# Mutational analysis of a nanobody designed against an SRPBCC family protein

The starting design is a 112-residue nanobody (VHH) that sits against a helical surface and the neighbouring loops of an SRPBCC family protein from Bacteroidota. All structures and binding effects described here are computed, not measured.

Target sequence: MRKSTTQTISISVQYDMVFEYISNPLTQKEWAINFIKDVKKVDNSFIAITPFGEIPLAFKSDKEMGIIDIILGGGEPIPTRLIKNNGGCEYVFTLFQPKEMPDSVWENEGIPGLIEELKALKSILERK

Starting nanobody: EVQLVESGGGLVQAGGSLRLSCVASGIEYLSKRMAWYRQPPGNERDWVATISVTGTKYADSVKGRFTVSRDNAKNTLYLQMNSLEPEDTATYYCWDGAYMIWGQGTLVTVSS

Predicted complex (target, then binder):
Amino acid sequence: MRKSTTQTISISVQYDMVFEYISNPLTQKEWAINFIKDVKKVDNSFIAITPFGEIPLAFKSDKEMGIIDIILGGGEPIPTRLIKNNGGCEYVFTLFQPKEMPDSVWENEGIPGLIEELKALKSILERK
Amino acid sequence: EVQLVESGGGLVQAGGSLRLSCVASGIEYLSKRMAWYRQPPGNERDWVATISVTGTKYADSVKGRFTVSRDNAKNTLYLQMNSLEPEDTATYYCWDGAYMIWGQGTLVTVSS
Repeated sequence: MRKSTTQTISISVQYDMVFEYISNPLTQKEWAINFIKDVKKVDNSFIAITPFGEIPLAFKSDKEMGIIDIILGGGEPIPTRLIKNNGGCEYVFTLFQPKEMPDSVWENEGIPGLIEELKALKSILERK
Repeated sequence: EVQLVESGGGLVQAGGSLRLSCVASGIEYLSKRMAWYRQPPGNERDWVATISVTGTKYADSVKGRFTVSRDNAKNTLYLQMNSLEPEDTATYYCWDGAYMIWGQGTLVTVSS
């Protein structure tokens, strides 16, 4: 069984605004600061510039259900959920340890790196 | 191509100091999340220190003795190691969080 982390963050911004921001592939480079260098649009598709090269980036989302699945390289979806909370929302992000990542790197860089990214996301959205 | 090269290792007596450097090439700027790890002889690679957008963090075993810092103009990450102990003997590796790559390592030997 792969190690995983589920992180949550509360965002004091209206649900529709948060959903539109997070589900836009072009905004990923603004908050996913530890893992995505850039995102470029090619025709009707998106390409993420990552540590592992240029790989396809796709979103599978459902605004009513609060689904924002992030798909890199055609792999398994990275499951995220947005949950309405009165005048704000809760964002839930589950990340799985990469097969090649040592446990010490996962614990000291992977998990804390995600926490940093979610805090950046909150900061960006709450300033708009 | 992104490469990391560590330097500054060597033989030092207990209580001494060393400063390690990690020069990154093939990038315009050091990545925002950079770290030092070490591998003692016959053991797994252990976390030492991380510098990130939220500041610096240290393993309990080195806290107060080691300082991680960066010079973005030189694309260089540093590890200042003071009050060295024989238990600090290891190969020290630089790690880049954006590219998830390691340097080749620099050996630090602390004699009693």

Numbering runs sequentially along each chain and follows no antibody scheme. In CDR1, binder Arg33 forms salt bridges with target Glu109 and Glu116, hydrogen bonds to the backbone of target Asn108, and lies over target Pro112 and Gly113. Binder Tyr37 and Thr50 also hydrogen bond to Glu109, while binder Ser52 and Thr54 do so to Glu116.

Nearby, binder Trp95 and Trp102 rest on target Val105, binder Trp47 meets target Asn108, and the backbone of binder Arg45 bonds to target Ser104. CDR3 reaches the target's loops at Pro51, Phe52 and Met101. Each variant is made from the best design so far, called the template, which is initially the starting design.

## R33D+S52I+A98Y

With R33D+S52I+A98Y, the nanobody is predicted to bind far more loosely, and the template is retained. The variant cannot be placed reliably on the target, so only the former contacts offer an explanation. Aspartate puts a negative charge where binder Arg33 pairs with target Glu109 and Glu116, and isoleucine lacks the hydroxyl through which binder Ser52 bonds to Glu116. Tyrosine adds bulk where binder Ala98 only grazes target Asn34 and Pro51. Any of these could contribute.

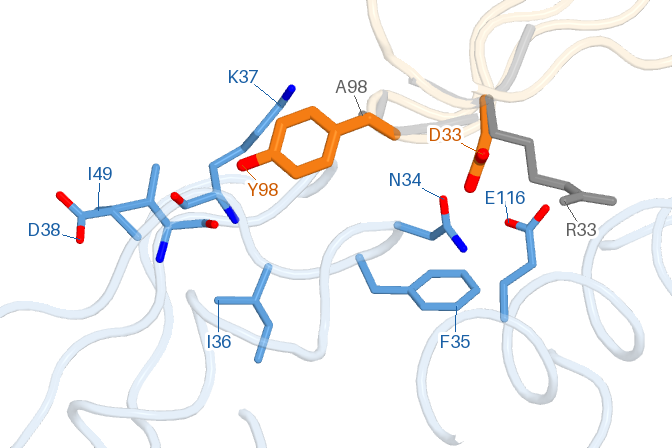
R33D and A98Y are overlaid on the template's pose, with old side chains in gray, new ones in orange, and target residues including Asn34, Lys37 and Glu116 in blue. Throughout, dashed lines are the polar contacts of just the one model drawn; a bond that most other predictions lack is treated as absent in the text.

## V53R+G97H+Y99D

Given V53R+G97H+Y99D, binding is expected to improve, and this variant becomes the template. Binder Asp99 keeps the tyrosine's contact with target Pro51 and adds a salt bridge to target Lys37. Where binder Gly97 scarcely reaches target Asn34, histidine packs against target Asn34, Met101 and Glu109. Binder Arg53 retains the valine's contact with target Ile33 but not with Glu116.

Elsewhere, binder Lys32 gains contact with target Ile33, and binder Met100 with target Pro98. Charge pairing and better filling of the space beside CDR3 plausibly explain the gain, although no mutation is tested alone.

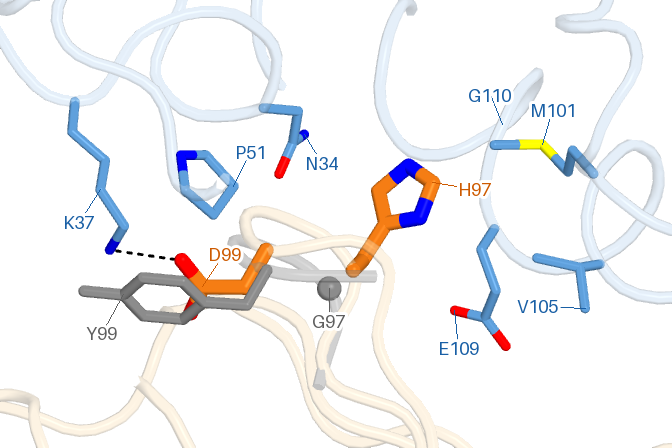
Y99D and G97H are shown with target Asn34, Lys37, Pro51, Met101 and Glu109.

## R33I

Relative to the template, R33I is predicted to strongly disfavor complex formation, and it is discarded. No dependable binding geometry emerges. Isoleucine is short and nonpolar, so it can reproduce neither the salt bridges to target Glu109 and Glu116 nor the bond to the target Asn108 backbone. This single mutation isolates the importance of binder Arg33, which probably offsets the negative charge of this surface.

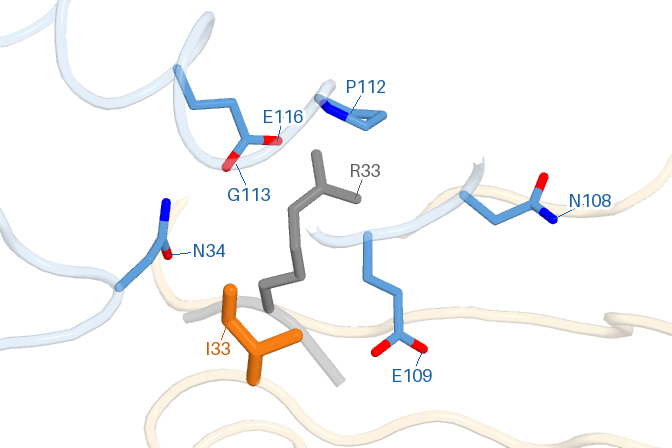
R33I is shown with target Asn108, Glu109, Pro112, Gly113 and Glu116.

## R33E+R53P

Modelling indicates that R33E+R53P greatly weakens the interface, so the template stands. The bound arrangement is uncertain, but glutamate at binder position 33 would presumably be repelled by the target glutamates that arginine engages. Proline replaces a side chain that touches target Ile33 and also constrains the CDR2 backbone. Its effect cannot be separated from that of the charge reversal.

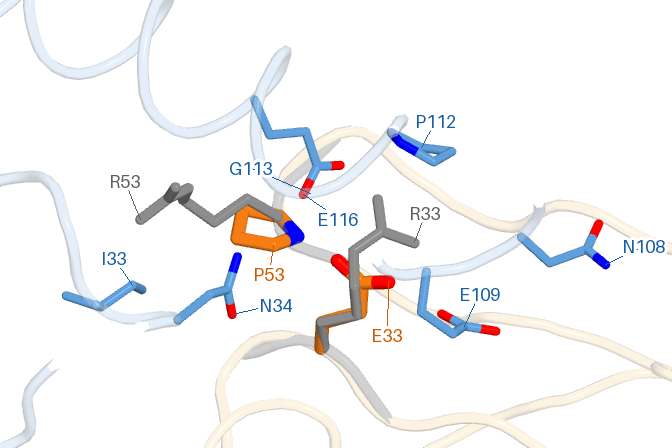
R33E and R53P are overlaid on the template's pose beside target Ile33, Glu109 and Glu116.

## A35G+T50D+A98F

For the binder carrying A35G+T50D+A98F, predicted association is heavily disfavored, and none of the mutations is kept. The model finds no convincing placement. Binder Thr50 hydrogen bonds to target Glu109, so aspartate would exchange a donor for a like charge. Glycine removes the methyl group of binder Ala35, at the edge of the same glutamate. Phenylalanine may crowd target Ile33, Asn34 and Pro51, which binder Ala98 only brushes.

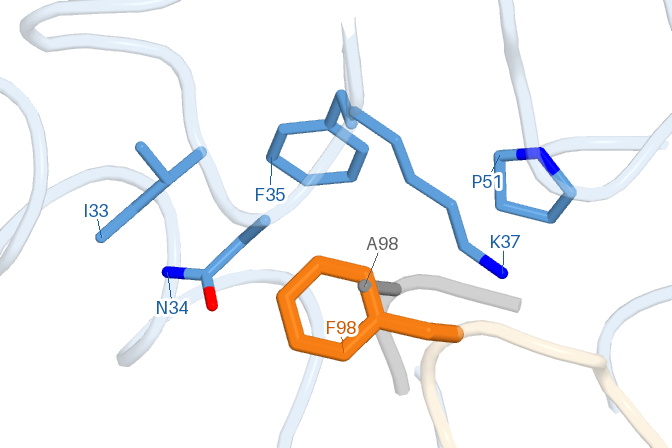
A98F is shown with target Ile33, Asn34, Phe35, Lys37 and Pro51.

## R33N+R53Y+W95R

With R33N+R53Y+W95R, modelled binding is much looser, and the template is unchanged. The new contacts cannot be assigned with confidence. Asparagine is polar, but lacks the charge and reach with which binder Arg33 spans the target glutamates. The variant also alters the residue facing target Ile33 and replaces binder Trp95, whose ring covers target Val105 and Glu109. Given the R33I result, losing Arg33 may be explanation enough.

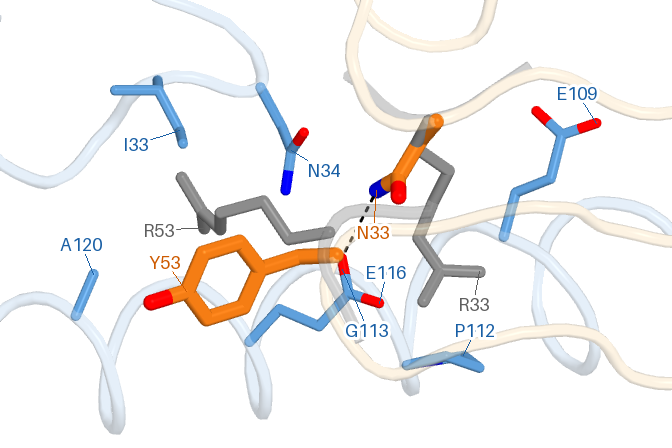
R33N and R53Y are shown with target Ile33, Glu109, Glu116 and Ala120.

## R33Y

Given R33Y, binding is expected to diminish sharply, and the mutation is rejected. Again the complex is poorly defined. Tyrosine could in principle cover target Pro112 and Gly113 and donate a hydrogen bond, but it cannot form the arginine's salt bridges. Size and a polar tip therefore appear insufficient at binder position 33.

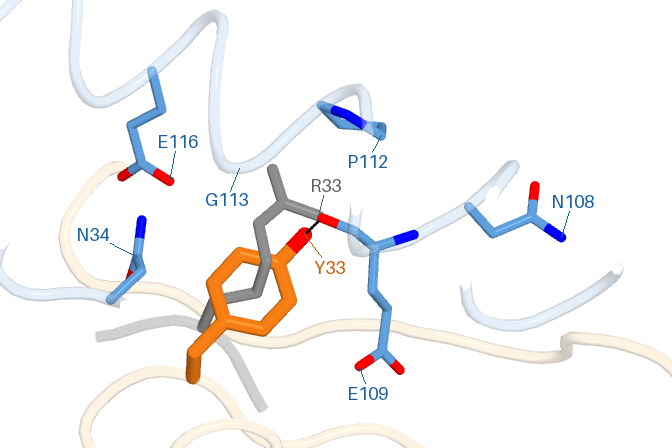
R33Y is shown with target Asn108, Glu109, Pro112, Gly113 and Glu116.

## T50Q

Compared with the template, T50Q is computed to make complex formation far less favorable, and it is not adopted. Binder Thr50 both packs against and hydrogen bonds to target Glu109, whereas glutamine makes only glancing contact with target Asn108 and Glu109. Binder Tyr37 also loses its packing on Glu109, and binder Ser52 and Thr54 lose their hydrogen bonds to target Glu116. These wider losses suggest that the longer side chain disturbs how the nanobody sits on the helical surface.

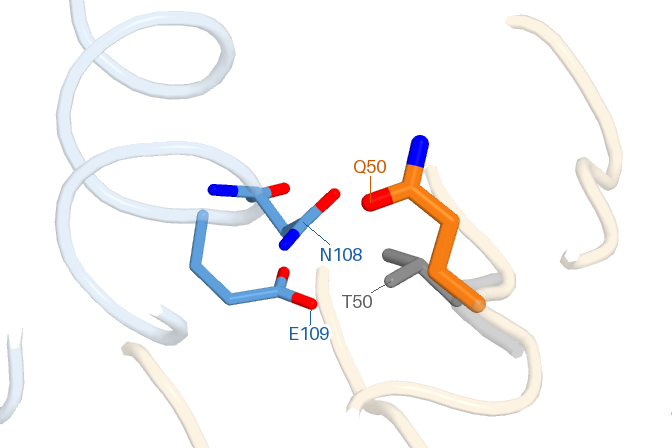
T50Q is shown with target Asn108 and Glu109.

## R53N

The model suggests that R53N leaves the interface about as strong as before, and the template keeps Arg53. The arginine's packing on target Ile33 gives way to a hydrogen bond from the backbone of binder Asn53 to target Glu116. The two may roughly compensate, and a positive charge seems unnecessary at this position.

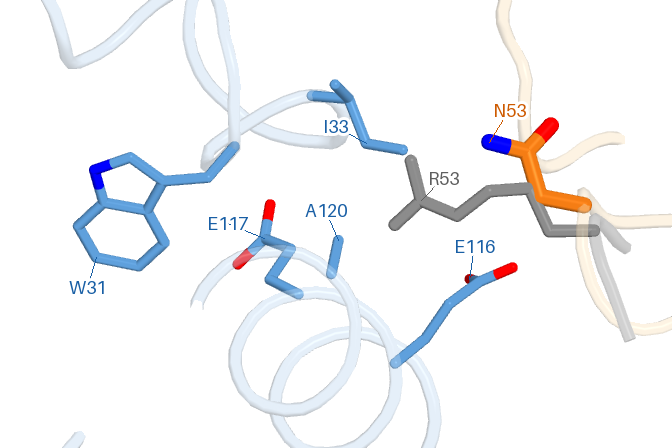
R53N is shown with target Trp31, Ile33, Glu116, Glu117 and Ala120.

## R53M+W95R

For the binder carrying R53M+W95R, computed association is strongly disfavored, and the variant is set aside. Binder Met53 keeps contact with target Ile33 and adds packing and a backbone hydrogen bond to target Glu116. Binder Arg95 still touches target Val105 but loses the tryptophan's contact with target Glu109, and forms no salt bridge in return.

Binder Tyr37 loses both its hydrogen bond and its packing with Glu109, and binder His97 leaves target Met101. New contacts from binder Ala98 to target Phe35 and Phe52 evidently do not compensate. The disruption around Glu109 makes W95R the likelier cause, although it is not isolated.

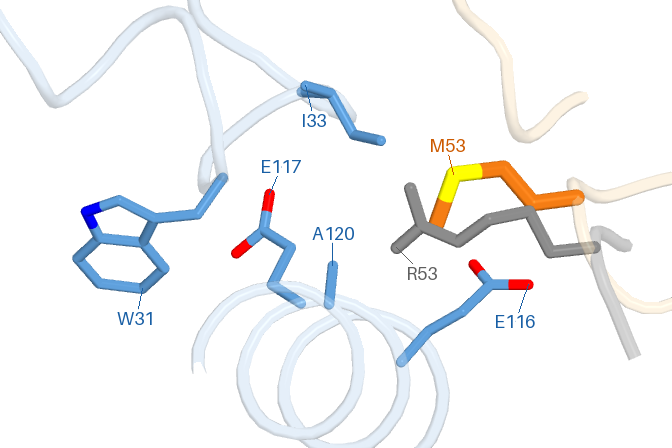
R53M is shown with target Trp31, Ile33, Glu116, Glu117 and Ala120.

## R53G+W95F+D99Q

With R53G+W95F+D99Q, the nanobody is predicted to bind more loosely, so the template remains. Binder Phe95 preserves contact with target Val105 and Glu109, which may explain why the decline is smaller than in the variants with arginine there. Binder Gln99 reduces the salt bridge with target Lys37 to a hydrogen bond and loses target Pro51. Binder Gly53 trades packing on target Ile33 for a backbone bond to target Glu116.

Binder Lys32 also leaves target Ile33, and binder Arg33 and Thr50 no longer pack against Glu109. The decline may reflect several small losses together.

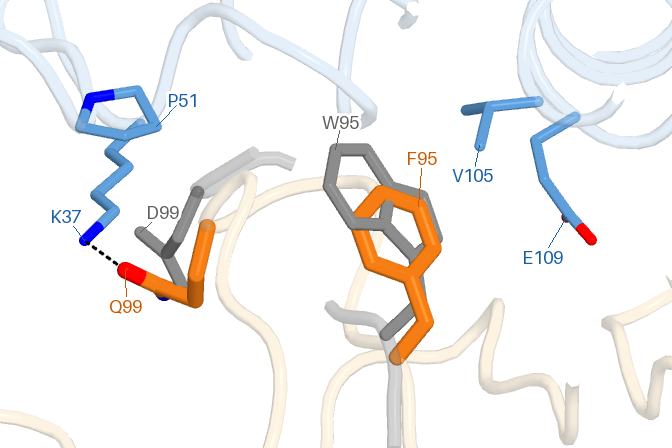
W95F and D99Q are shown with target Lys37, Pro51, Val105 and Glu109.

## M100R

Given M100R, the model expects improved binding, and the mutation joins the template. Binder Met100 lies against target Phe52, Pro98, Glu100 and Met101. Arginine keeps the contacts with Phe52 and Met101, reaches target Pro51, and hydrogen bonds to the backbone of target Asn34. Its aliphatic stem seems to stand in for methionine while its tip adds a polar anchor. The gain comes even though binder Lys32 loses target Ile33 and binder Thr54 disengages from target Glu116.

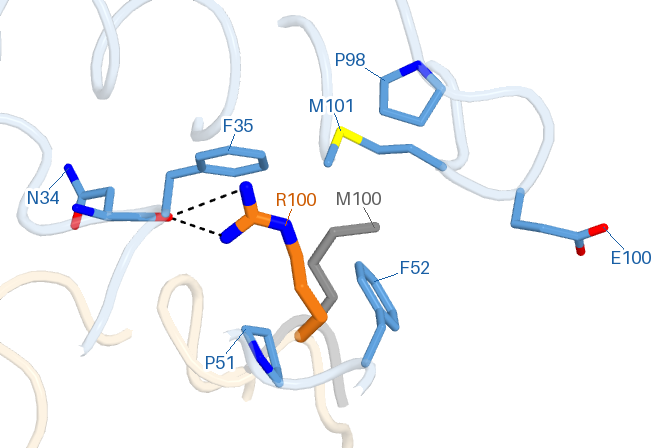
M100R is shown with target Asn34, Pro51, Phe52, Pro98, Glu100 and Met101.

## R53T+T54S

Relative to the template, R53T+T54S is predicted to favor complex formation, and both mutations are carried forward. Before the change, binder Arg53 touches target Ile33 and Glu116 and bonds to the latter through its backbone, while binder Thr54 has no stable contact. Afterwards, Thr53 and Ser54 each hydrogen bond to Glu116 through both backbone and side chain.

Small hydroxyl residues suit a loop that cups a carboxylate, which probably explains the pair's benefit. Elsewhere, binder Val2 gains target Pro51 and Phe52, binder Ile27 gains Pro51, and binder Arg100 loses Phe52.

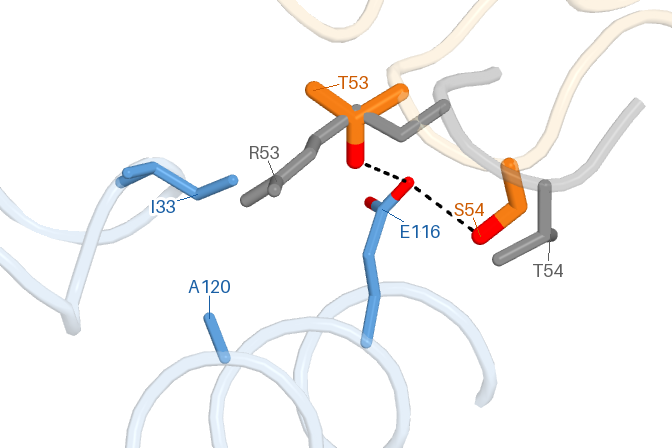
R53T and T54S are shown with target Ile33, Glu116 and Ala120.

## T53G+W95R

According to the model, T53G+W95R severely weakens the interface, and the template is kept. Binder Gly53 retains the backbone bond to target Glu116 but has no hydroxyl to add to it. Binder Arg95 touches target Val105, as tryptophan does, yet binder Tyr37 again loses its hydrogen bond and packing with target Glu109. This recurrence suggests that arginine at position 95 unsettles that pairing.

Binder Ala98 again gains target Phe35 and Phe52, while binder Tyr29 exchanges its backbone bond to target Lys37 for contact with target Pro51.

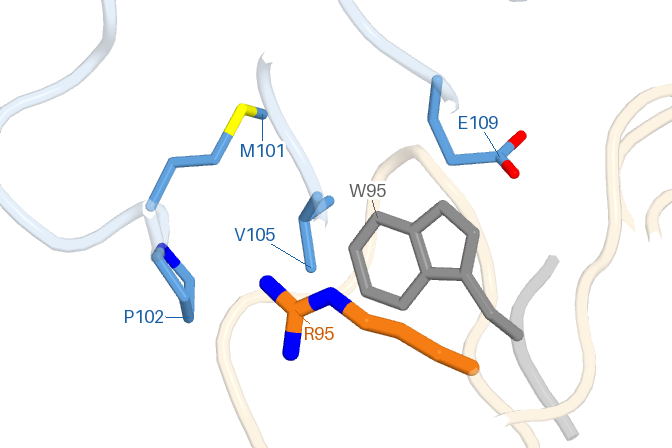
W95R is shown with target Met101, Pro102, Val105 and Glu109.

## L30D+R33I

For the binder carrying L30D+R33I, association is predicted to be far less favorable, and neither mutation is retained. No reliable complex is obtained. Isoleucine again removes the salt bridges to target Glu109 and Glu116, a loss the improved template apparently cannot absorb. Binder Leu30 lies just within reach of target Lys37, but whether aspartate helps or harms there remains unresolved.

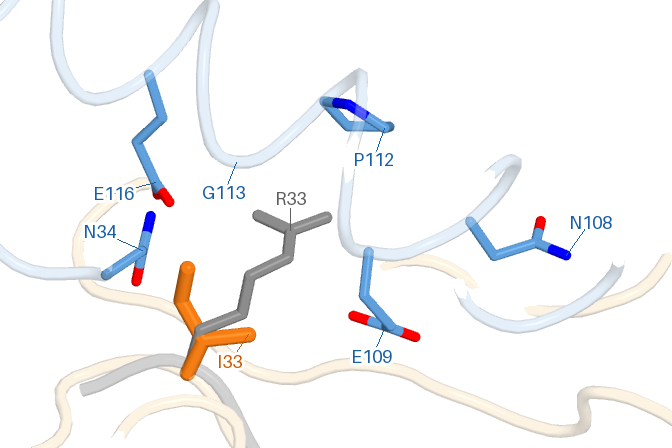
R33I is overlaid on the template's pose beside target Asn108, Glu109, Pro112 and Glu116.

## A35V+R100K

With A35V+R100K, computed binding is far looser, and the template stands. Without a trustworthy bound structure, the contacts cannot settle why. Valine may crowd target Glu109, which binder Ala35 only just reaches. Lysine preserves the charge of binder Arg100 but may not reproduce its bond to the target Asn34 backbone. Since earlier templates tolerate methionine at position 100, loss of that bond alone seems an incomplete explanation.

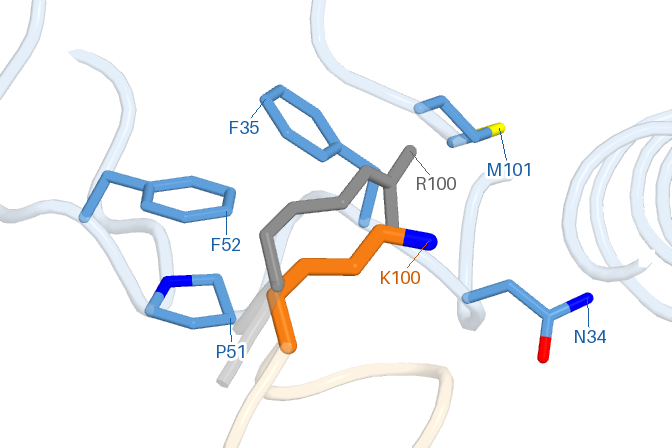
R100K is shown with target Asn34, Phe35, Pro51, Phe52 and Met101.

## V53T+T54S+G97H+Y99D+M100R

The best design overall differs from the start by V53T+T54S+G97H+Y99D+M100R. Its predicted binding is far better, and its interface is modelled with confidence.

Final nanobody: EVQLVESGGGLVQAGGSLRLSCVASGIEYLSKRMAWYRQPPGNERDWVATISTSGTKYADSVKGRFTVSRDNAKNTLYLQMNSLEPEDTATYYCWDHADRIWGQGTLVTVSS

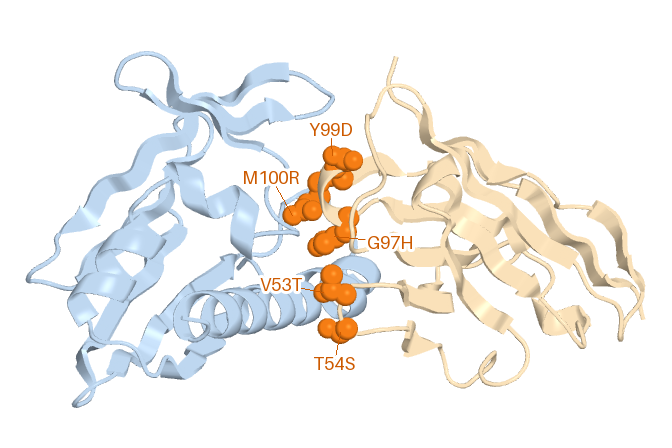
The final complex is shown with the target in pale blue, the binder in pale orange, and side chains that differ from the start as orange spheres.

The predictions favor a binder organized around target Glu109 and Glu116. Arginine at binder position 33 bridges them, Tyr37 and the compact Thr50 donate hydrogen bonds to Glu109, and small hydroxyl residues at binder positions 52 to 54 surround Glu116. Position 53 is comparatively tolerant. An aromatic residue at binder position 95, tryptophan in the best design, covers target Val105.

Against the target's loops, the favored CDR3 combines histidine at position 97 beside target Asn34, aspartate at 99 opposite target Lys37, and arginine at 100 reaching the Asn34 backbone. Of these, only the arginine's benefit is isolated by a single mutation.

The predictions argue most directly against replacing binder Arg33 or lengthening Thr50 to glutamine. Evidence from combined mutations also counsels against arginine at binder position 95, an acid at 50, large aromatics at 98 and changes to Ala35. Positive charge alone does not appear sufficient near this acidic surface, where the favored side chains also have the length and shape to preserve the surrounding hydrogen bonds.